Biochemist: The target is an acyl-CoA dehydrogenase C-terminal domain-containing protein from Micrococcaceae. Its site is a mostly helical, hydrophobic surface edged with charged and polar groups. How can a 76-residue minibinder cover the greasy part while keeping those groups satisfied?

The target sequence is: MATFLNMVAPAAALGAAENALEVFGDLMKVRKVKQTTQARQADSPLAQARFSQAYGQVATARLHWQEAVRVVSAAYDRRPVAFSDDERARYRLSLGLSGAASAEAVRLILTGSGGSVHRLTHPLQRIQRDVNVLLNHASLTMDPILEQAGRGLLDLGFSIPAEQF

The starting binder is: MTFDELIEKMKEVLKDFPGGEEIIEIVELLKDASLKYSLELIVEVFKEQEKPTPDPEKIQKVINYIEEFLEDNYAN

Predicted starting complex, target first:
Amino acid sequence: MATFLNMVAPAAALGAAENALEVFGDLMKVRKVKQTTQARQADSPLAQARFSQAYGQVATARLHWQEAVRVVSAAYDRRPVAFSDDERARYRLSLGLSGAASAEAVRLILTGSGGSVHRLTHPLQRIQRDVNVLLNHASLTMDPILEQAGRGLLDLGFSIPAEQF
Amino acid sequence: MTFDELIEKMKEVLKDFPGGEEIIEIVELLKDASLKYSLELIVEVFKEQEKPTPDPEKIQKVINYIEEFLEDNYAN
């Protein structure tokens, strides 16, 4: 039961990050580096590097999402449906890491750290707010995920009932 | 289908589904900025739920509503 809820918020966070990357990429192709030049943002090596970093975080988030789906699917193919503690730890950690990478992708897009990058307007700021709210959802709160996943991976048993994780 | 119609249809199907209220809250959060991509990935979650013993007819209805909404609003 908690499995379904644990997956919906990470899916939404990844979708928001994918949207942010598309919006940022489109804007870079039409925005000028300076008002007095024809050069676009997309022609700037610094902007290209920032795009690659954000793209990489989205790709990382997608890989972690896909791993969580694979683990859940394997457990749901069993009759009766069953998770080992290792499987619960692994899929929960993967979902949390997917959410974290999604948030990092959005942060990279918006902050433009290390260069003269203008803050982007309304659509990307709203995407950042959406991701921040999702990260506070119980299914993406990393500290409890990290603690319980670590206990499971170290064969120490969960400190809460497995049904709650 | 409009977004409000999607939400009403999902609420009806999910009213007794464990976690249904939380799913609606997440979708409503995404209304303005992230809806297309997030709904596509949420459909992936719903498709994984079809394999287990949960009520597959309700899950399939929700999938159908979301896919209809995506086609109506984001086709092409």

Structural biologist: It begins by laying its second and third helices and nearby loops across the site. Every structure and binding effect here is computed, and none is measured. Each variant is made from, and compared with, the best design so far, which I call the reference.

Biochemist: Characterise the binding outcome of swapping the binder's tyrosine 37 to lysine.

Structural biologist: Essentially unchanged predicted binding, so the reference stays. In helix 3, Tyr37 lies against the target's Gly15, Glu18 and Asn19 and hydrogen-bonds to its Glu22. Lysine keeps those neighbours and forms a salt bridge with Glu22, apparently an even trade.

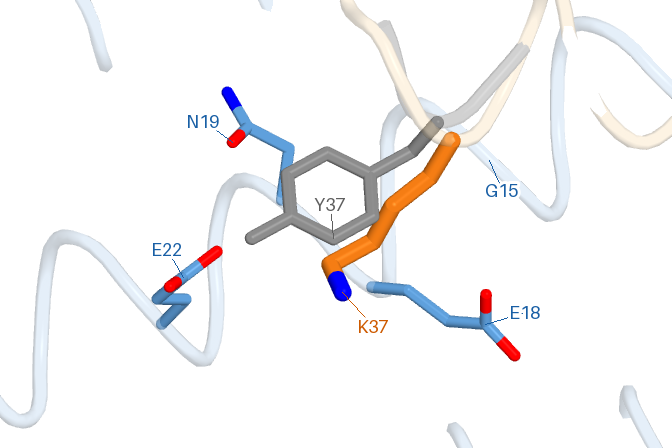
Tyrosine 37 to lysine, with the old side chain gray, the new one orange, and target Gly15, Glu18, Asn19 and Glu22 blue. These views use one predicted model apiece and draw its polar contacts as dashes; the text follows the consensus of the predictions, so the two can differ.

Biochemist: Would serine 38 to lysine with phenylalanine 46 to isoleucine give me a better binder?

Structural biologist: No, a far worse one is predicted. In helix 3, Ser38 hydrogen-bonds to the backbone of target Ala12, and Phe46 rests on target Phe4. The variant cannot be placed reliably, so its contacts are unknown. Lysine may be too long for serine's spot, but either swap could be responsible.

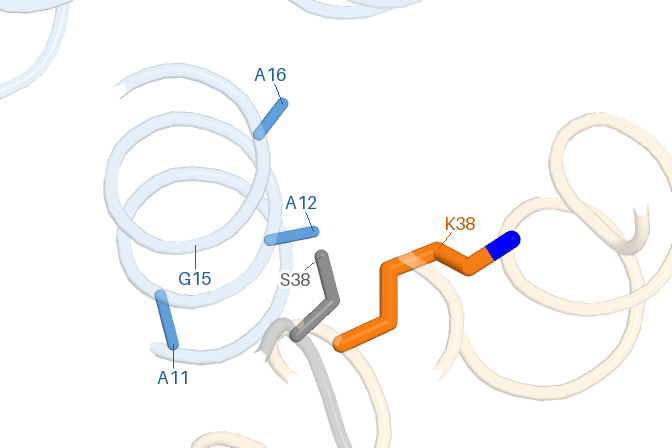
Serine 38 to lysine, overlaid on the reference pose beside target Ala11, Ala12, Gly15 and Ala16.

Biochemist: Which better describes phenylalanine 17 to leucine with glutamate 22 to arginine: stronger than the reference, or weaker?

Structural biologist: Weaker, as modelled. The binder's loop residue Phe17 leans on target Phe4, whereas leucine only grazes Met1. Binder position 22, in helix 2, trades a faint contact with target Leu5 for one with Ser139. Losing the aromatic contact seems the likelier cause, though neither swap is isolated.

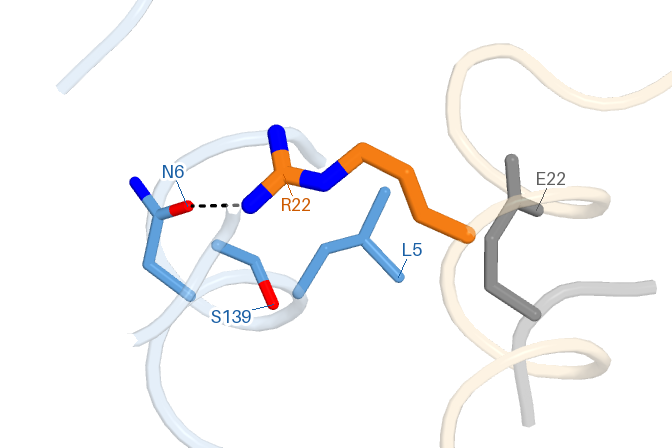
Glutamate 22 to arginine, with target Leu5, Asn6 and Ser139.

Biochemist: Frankly, is leucine 30 to threonine with phenylalanine 46 to tyrosine bad news for binding?

Structural biologist: Yes, predicted binding suffers badly. Leu30, in a binder loop, sits against target Ala12, while the smaller, polar threonine only skims Ala12, Asp130 and Leu134. Binder Tyr37 also stops packing against target Glu22. Tyr46 still meets target Phe4, although its added hydroxyl could be costly to bury.

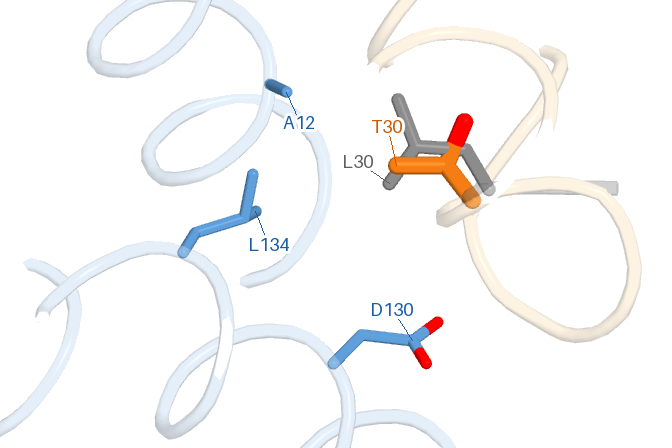
Leucine 30 to threonine, with target Ala12, Asp130 and Leu134.

Biochemist: What does glycine 19 to tyrosine with phenylalanine 46 to arginine do to the strength of the complex?

Structural biologist: It is predicted to weaken it greatly, leaving no dependable binding arrangement. The binder's Gly19, which brushes target Leu5, may give its loop a shape that tyrosine resists. Arginine would put a charge beside target Phe4. Either could explain the loss.

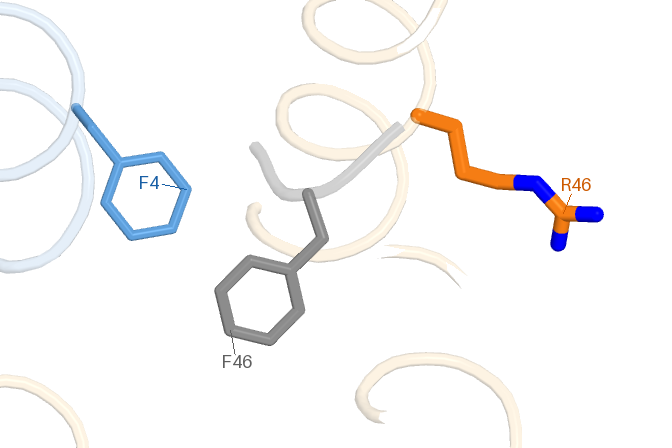
Phenylalanine 46 to arginine, overlaid on the reference pose beside target Phe4.

Biochemist: Is binding lower or higher after serine 38 to leucine with glutamate 44 to lysine?

Structural biologist: Much lower, by prediction, and the binder's placement is again uncertain. Its Glu44, in helix 3, only grazes target Trp65, while Ser38 bonds to the target's backbone. Both larger replacements for serine accompany heavy losses, suggesting limited room, though each comes with a second swap.

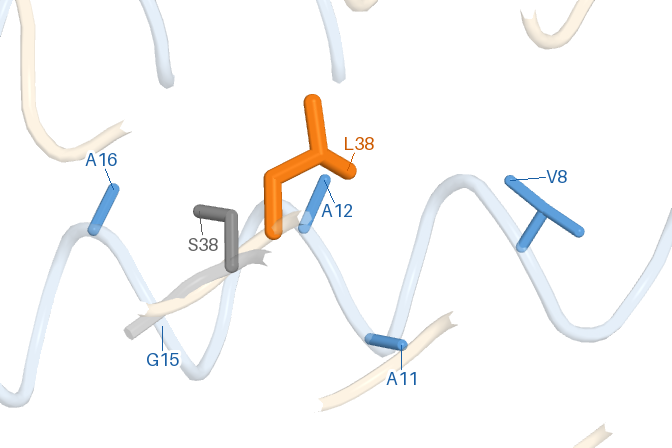
Serine 38 to leucine, overlaid on the reference pose near target Val8, Ala11, Ala12, Gly15 and Ala16.

Biochemist: Characterise the outcome of valine 45 to proline with glutamine 49 to isoleucine.

Structural biologist: Impaired predicted binding, which the contacts don't explain. Pro45 keeps valine's target partners, Phe4, Met7 and Trp65, and Ile49 keeps Phe4 while adding Tyr76. Proline lacks a backbone amide hydrogen, so it may destabilise helix 3.

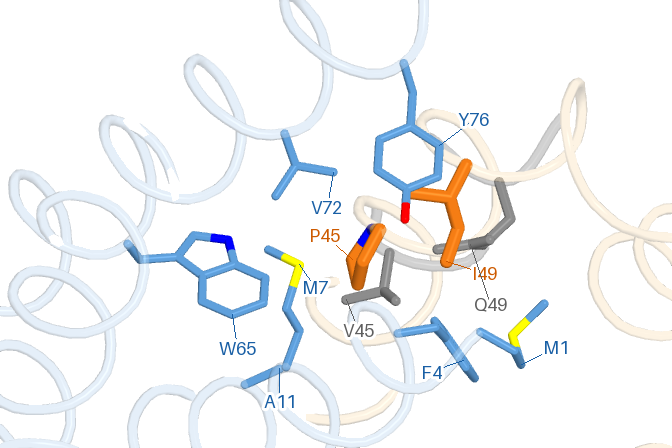
Valine 45 to proline and glutamine 49 to isoleucine, with target Phe4, Met7, Trp65 and Tyr76.

Biochemist: Would phenylalanine 17 to leucine with isoleucine 26 to methionine give me a better binder?

Structural biologist: No, expect a far worse one. Leu17 loses target Phe4 and finds no lasting partner. In helix 2, Ile26 spans target Val8, Ala9, Leu134 and His137, but methionine holds only Val8 and Ala9. Both swaps thin the packing, and both may contribute.

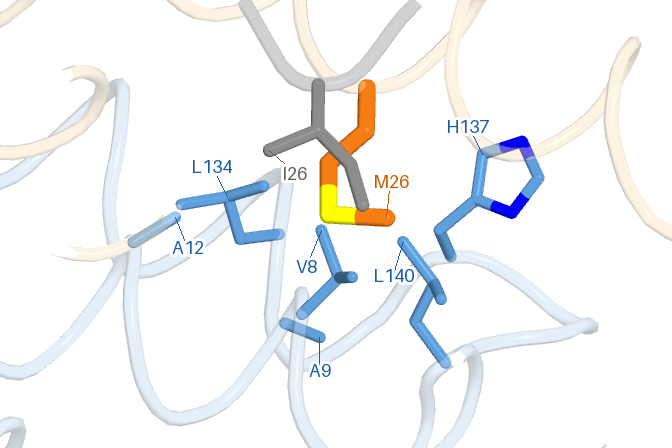
Isoleucine 26 to methionine, with target Val8, Ala9, Leu134 and His137.

Biochemist: Is the variant with alanine 33 to proline and glutamine 49 to glutamate stronger than the reference, or weaker?

Structural biologist: Stronger, as computed, and it becomes the reference. Pro33 keeps the backbone hydrogen bond to target Asn19, though it loses alanine's packing against Arg126 and Ile127. Glu49 stays on target Phe4 and adds a hydrogen bond to Tyr76, against which the binder's Glu48 and Lys51 now also settle. A stiffer loop at 33, the hold on Tyr76, or both may help.

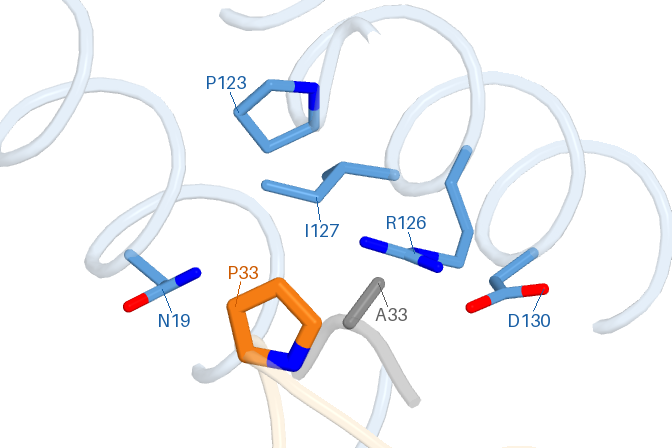
Alanine 33 to proline, with target Asn19, Pro123, Arg126 and Ile127.

Biochemist: On this reference, is tyrosine 37 to lysine bad news?

Structural biologist: No, the prediction is neutral news, and tyrosine stays. A salt bridge again replaces the hydrogen bond to target Glu22. Other contacts shift, with binder Ser34 gaining a backbone hydrogen bond to target Asn19 and binder Glu44 losing its bond to target Trp65.

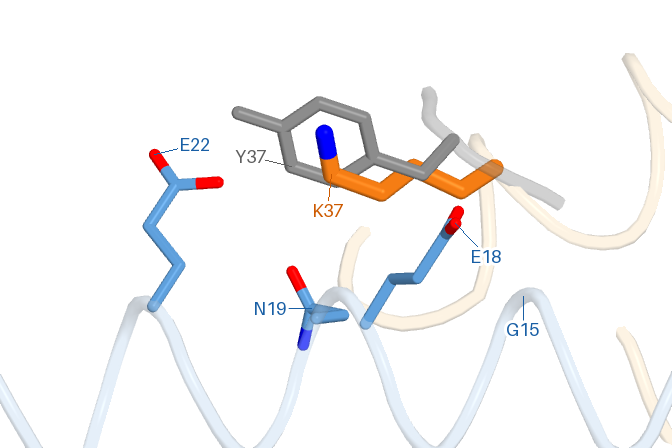
Tyrosine 37 to lysine, with target Gly15, Glu18, Asn19 and Glu22.

Biochemist: What does swapping the binder's glutamate 22 to lysine and glutamate 49 to aspartate do to the complex?

Structural biologist: It weakens it greatly in the prediction. Lys22 loses a marginal contact with target Leu5. Asp49 keeps target Phe4 but drops the hydrogen bond to Tyr76, plausibly because it is one carbon shorter. Binder Phe17, Pro18 and Glu48 also release target Phe4, Met1 and Tyr76, respectively. Neither swap can be blamed alone.

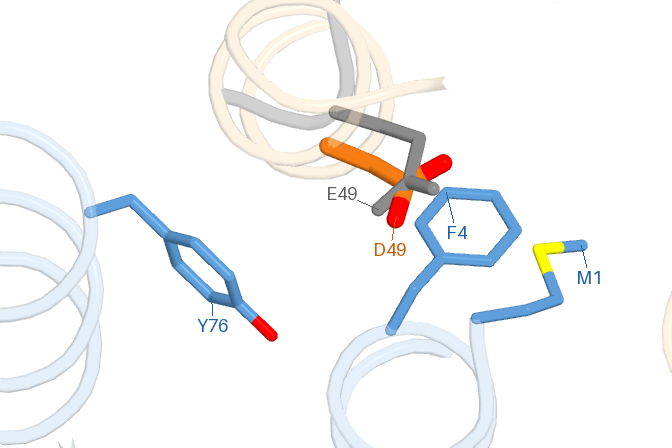
Glutamate 49 to aspartate, with target Met1, Phe4 and Tyr76.

Biochemist: Is binding lower or higher after isoleucine 23 to alanine with glutamate 48 to valine?

Structural biologist: Higher, as modelled, so both swaps join the reference. Ala23, in helix 2, keeps target Phe4 but gives up Leu5. Glu48 meets target Val69 and Tyr76 and hydrogen-bonds to Ser73, whereas valine nestles against Val72 and Tyr76. A nonpolar side chain may suit that largely hydrophobic patch, though alanine's share is unknown.

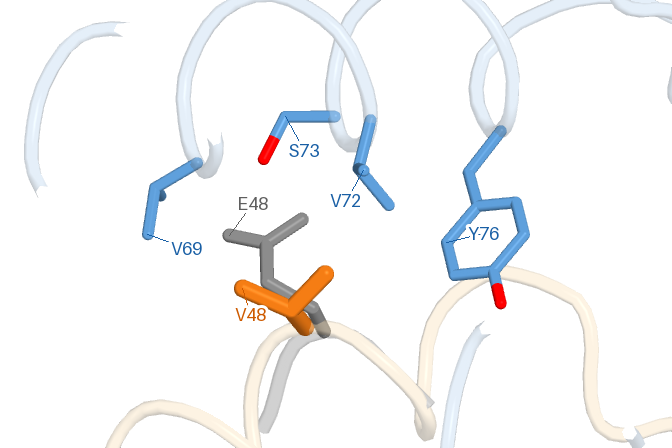
Glutamate 48 to valine, with target Val69, Val72, Ser73 and Tyr76.

Biochemist: Characterise the outcome of leucine 41 to valine.

Structural biologist: Improved predicted binding, making this the reference. In helix 3, valine keeps target Ala11 and Trp65 and lets go of Leu14. Binder Ser34 and Lys51 gain hydrogen bonds to target Asn19 and Ser73, and binder Glu44 gains a salt bridge with target Arg62, while binder Leu29, Leu30 and Tyr37 lose some packing. The shorter side chain may let the helix reseat.

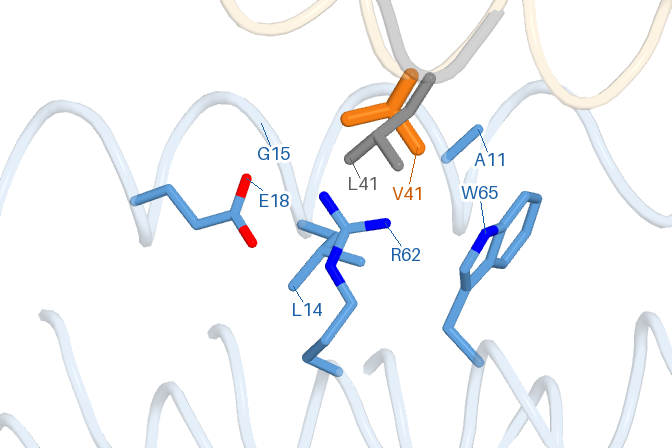
Leucine 41 to valine, with target Ala11, Leu14, Arg62 and Trp65.

Biochemist: Would valine 48 to isoleucine give me a better binder than I have now?

Structural biologist: No, an equivalent one is expected, so valine stays. In this reference Val48 rests on target Tyr76. Isoleucine also reaches Val69, but the added hydrophobic contact brings no evident benefit.

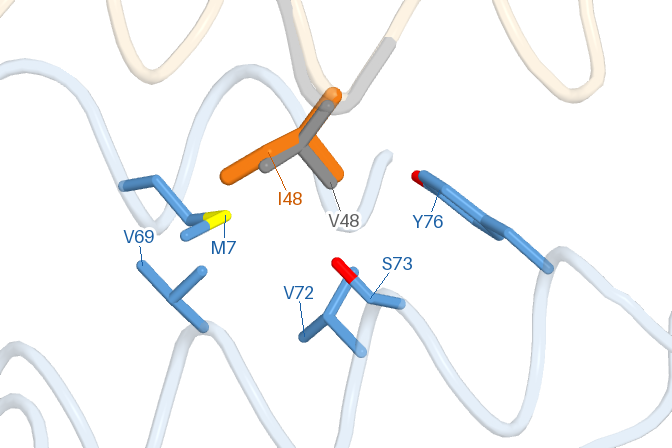
Valine 48 to isoleucine, with target Val69, Val72, Ser73 and Tyr76.

Biochemist: Which better describes phenylalanine 46 to methionine: stronger or weaker?

Structural biologist: Neither; it is predicted to bind equivalently, and the reference stands. Methionine still covers target Phe4. Binder Leu14 and Ala23 gain contacts with target Phe4 and Leu5, and binder Lys31 forms a salt bridge with target Asp130. A flexible hydrophobic chain can apparently stand in for the ring.

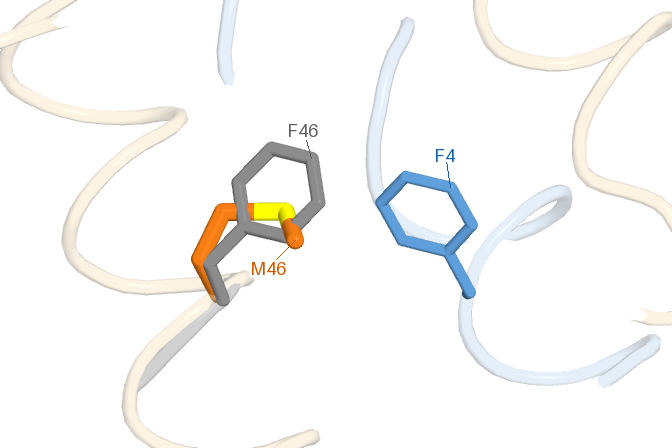
Phenylalanine 46 to methionine, with target Phe4.

Biochemist: Is leucine 29 to glutamate bad news for binding?

Structural biologist: No, the computed effect is neutral, and leucine stays. By now Leu29, in helix 2, only brushes target Val133, and glutamate makes no persistent contact. There is probably little packing to lose, and the charge can remain in water.

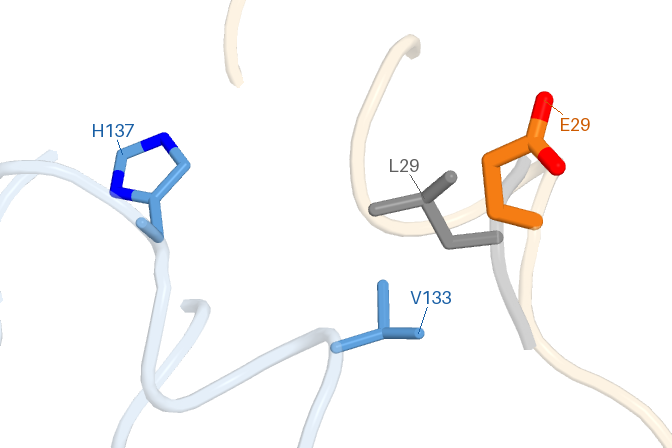
Leucine 29 to glutamate, with target Val133 and His137.

Biochemist: Which design comes out best overall?

Structural biologist: The one carrying isoleucine 23 to alanine, alanine 33 to proline, leucine 41 to valine, glutamate 48 to valine and glutamine 49 to glutamate. It is predicted to bind far better than the start, with a confidently modelled interface.

Its sequence is: MTFDELIEKMKEVLKDFPGGEEAIEIVELLKDPSLKYSLEVIVEVFKVEEKPTPDPEKIQKVINYIEEFLEDNYAN

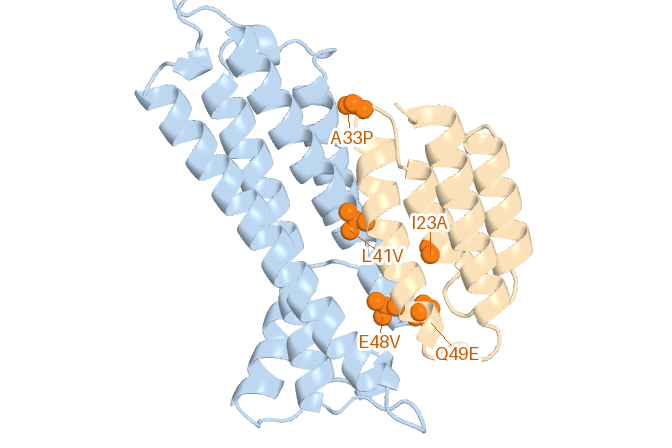
The whole final complex, with the target pale blue, the binder pale orange and side chains that differ from the start as orange spheres.

Biochemist: So what does this target want from a binder?

Structural biologist: The predictions favor a hydrophobic centre, with binder Phe17, Val45 and phenylalanine or methionine at 46 around target Phe4, and binder Ile26 and Ile42 on target Val8. Bigger is not always better: valine beats leucine at 41 and matches isoleucine at 48. Ala23 and Pro33 belong to favorable pairs, though neither is isolated.

They also favor well-placed polar groups: a small Ser38 at the backbone of target Ala12, tyrosine or lysine at 37 facing target Glu22, and Glu49 reaching target Tyr76, supported by binder Ser34, Glu44 and Lys51.

The warnings all come from paired swaps, so they are less certain. In the binder, the predictions argue against bulk at 38, proline at 45, a charge at 46, a shorter acid at 49, and swaps that thin the packing at 17, 26 or 30.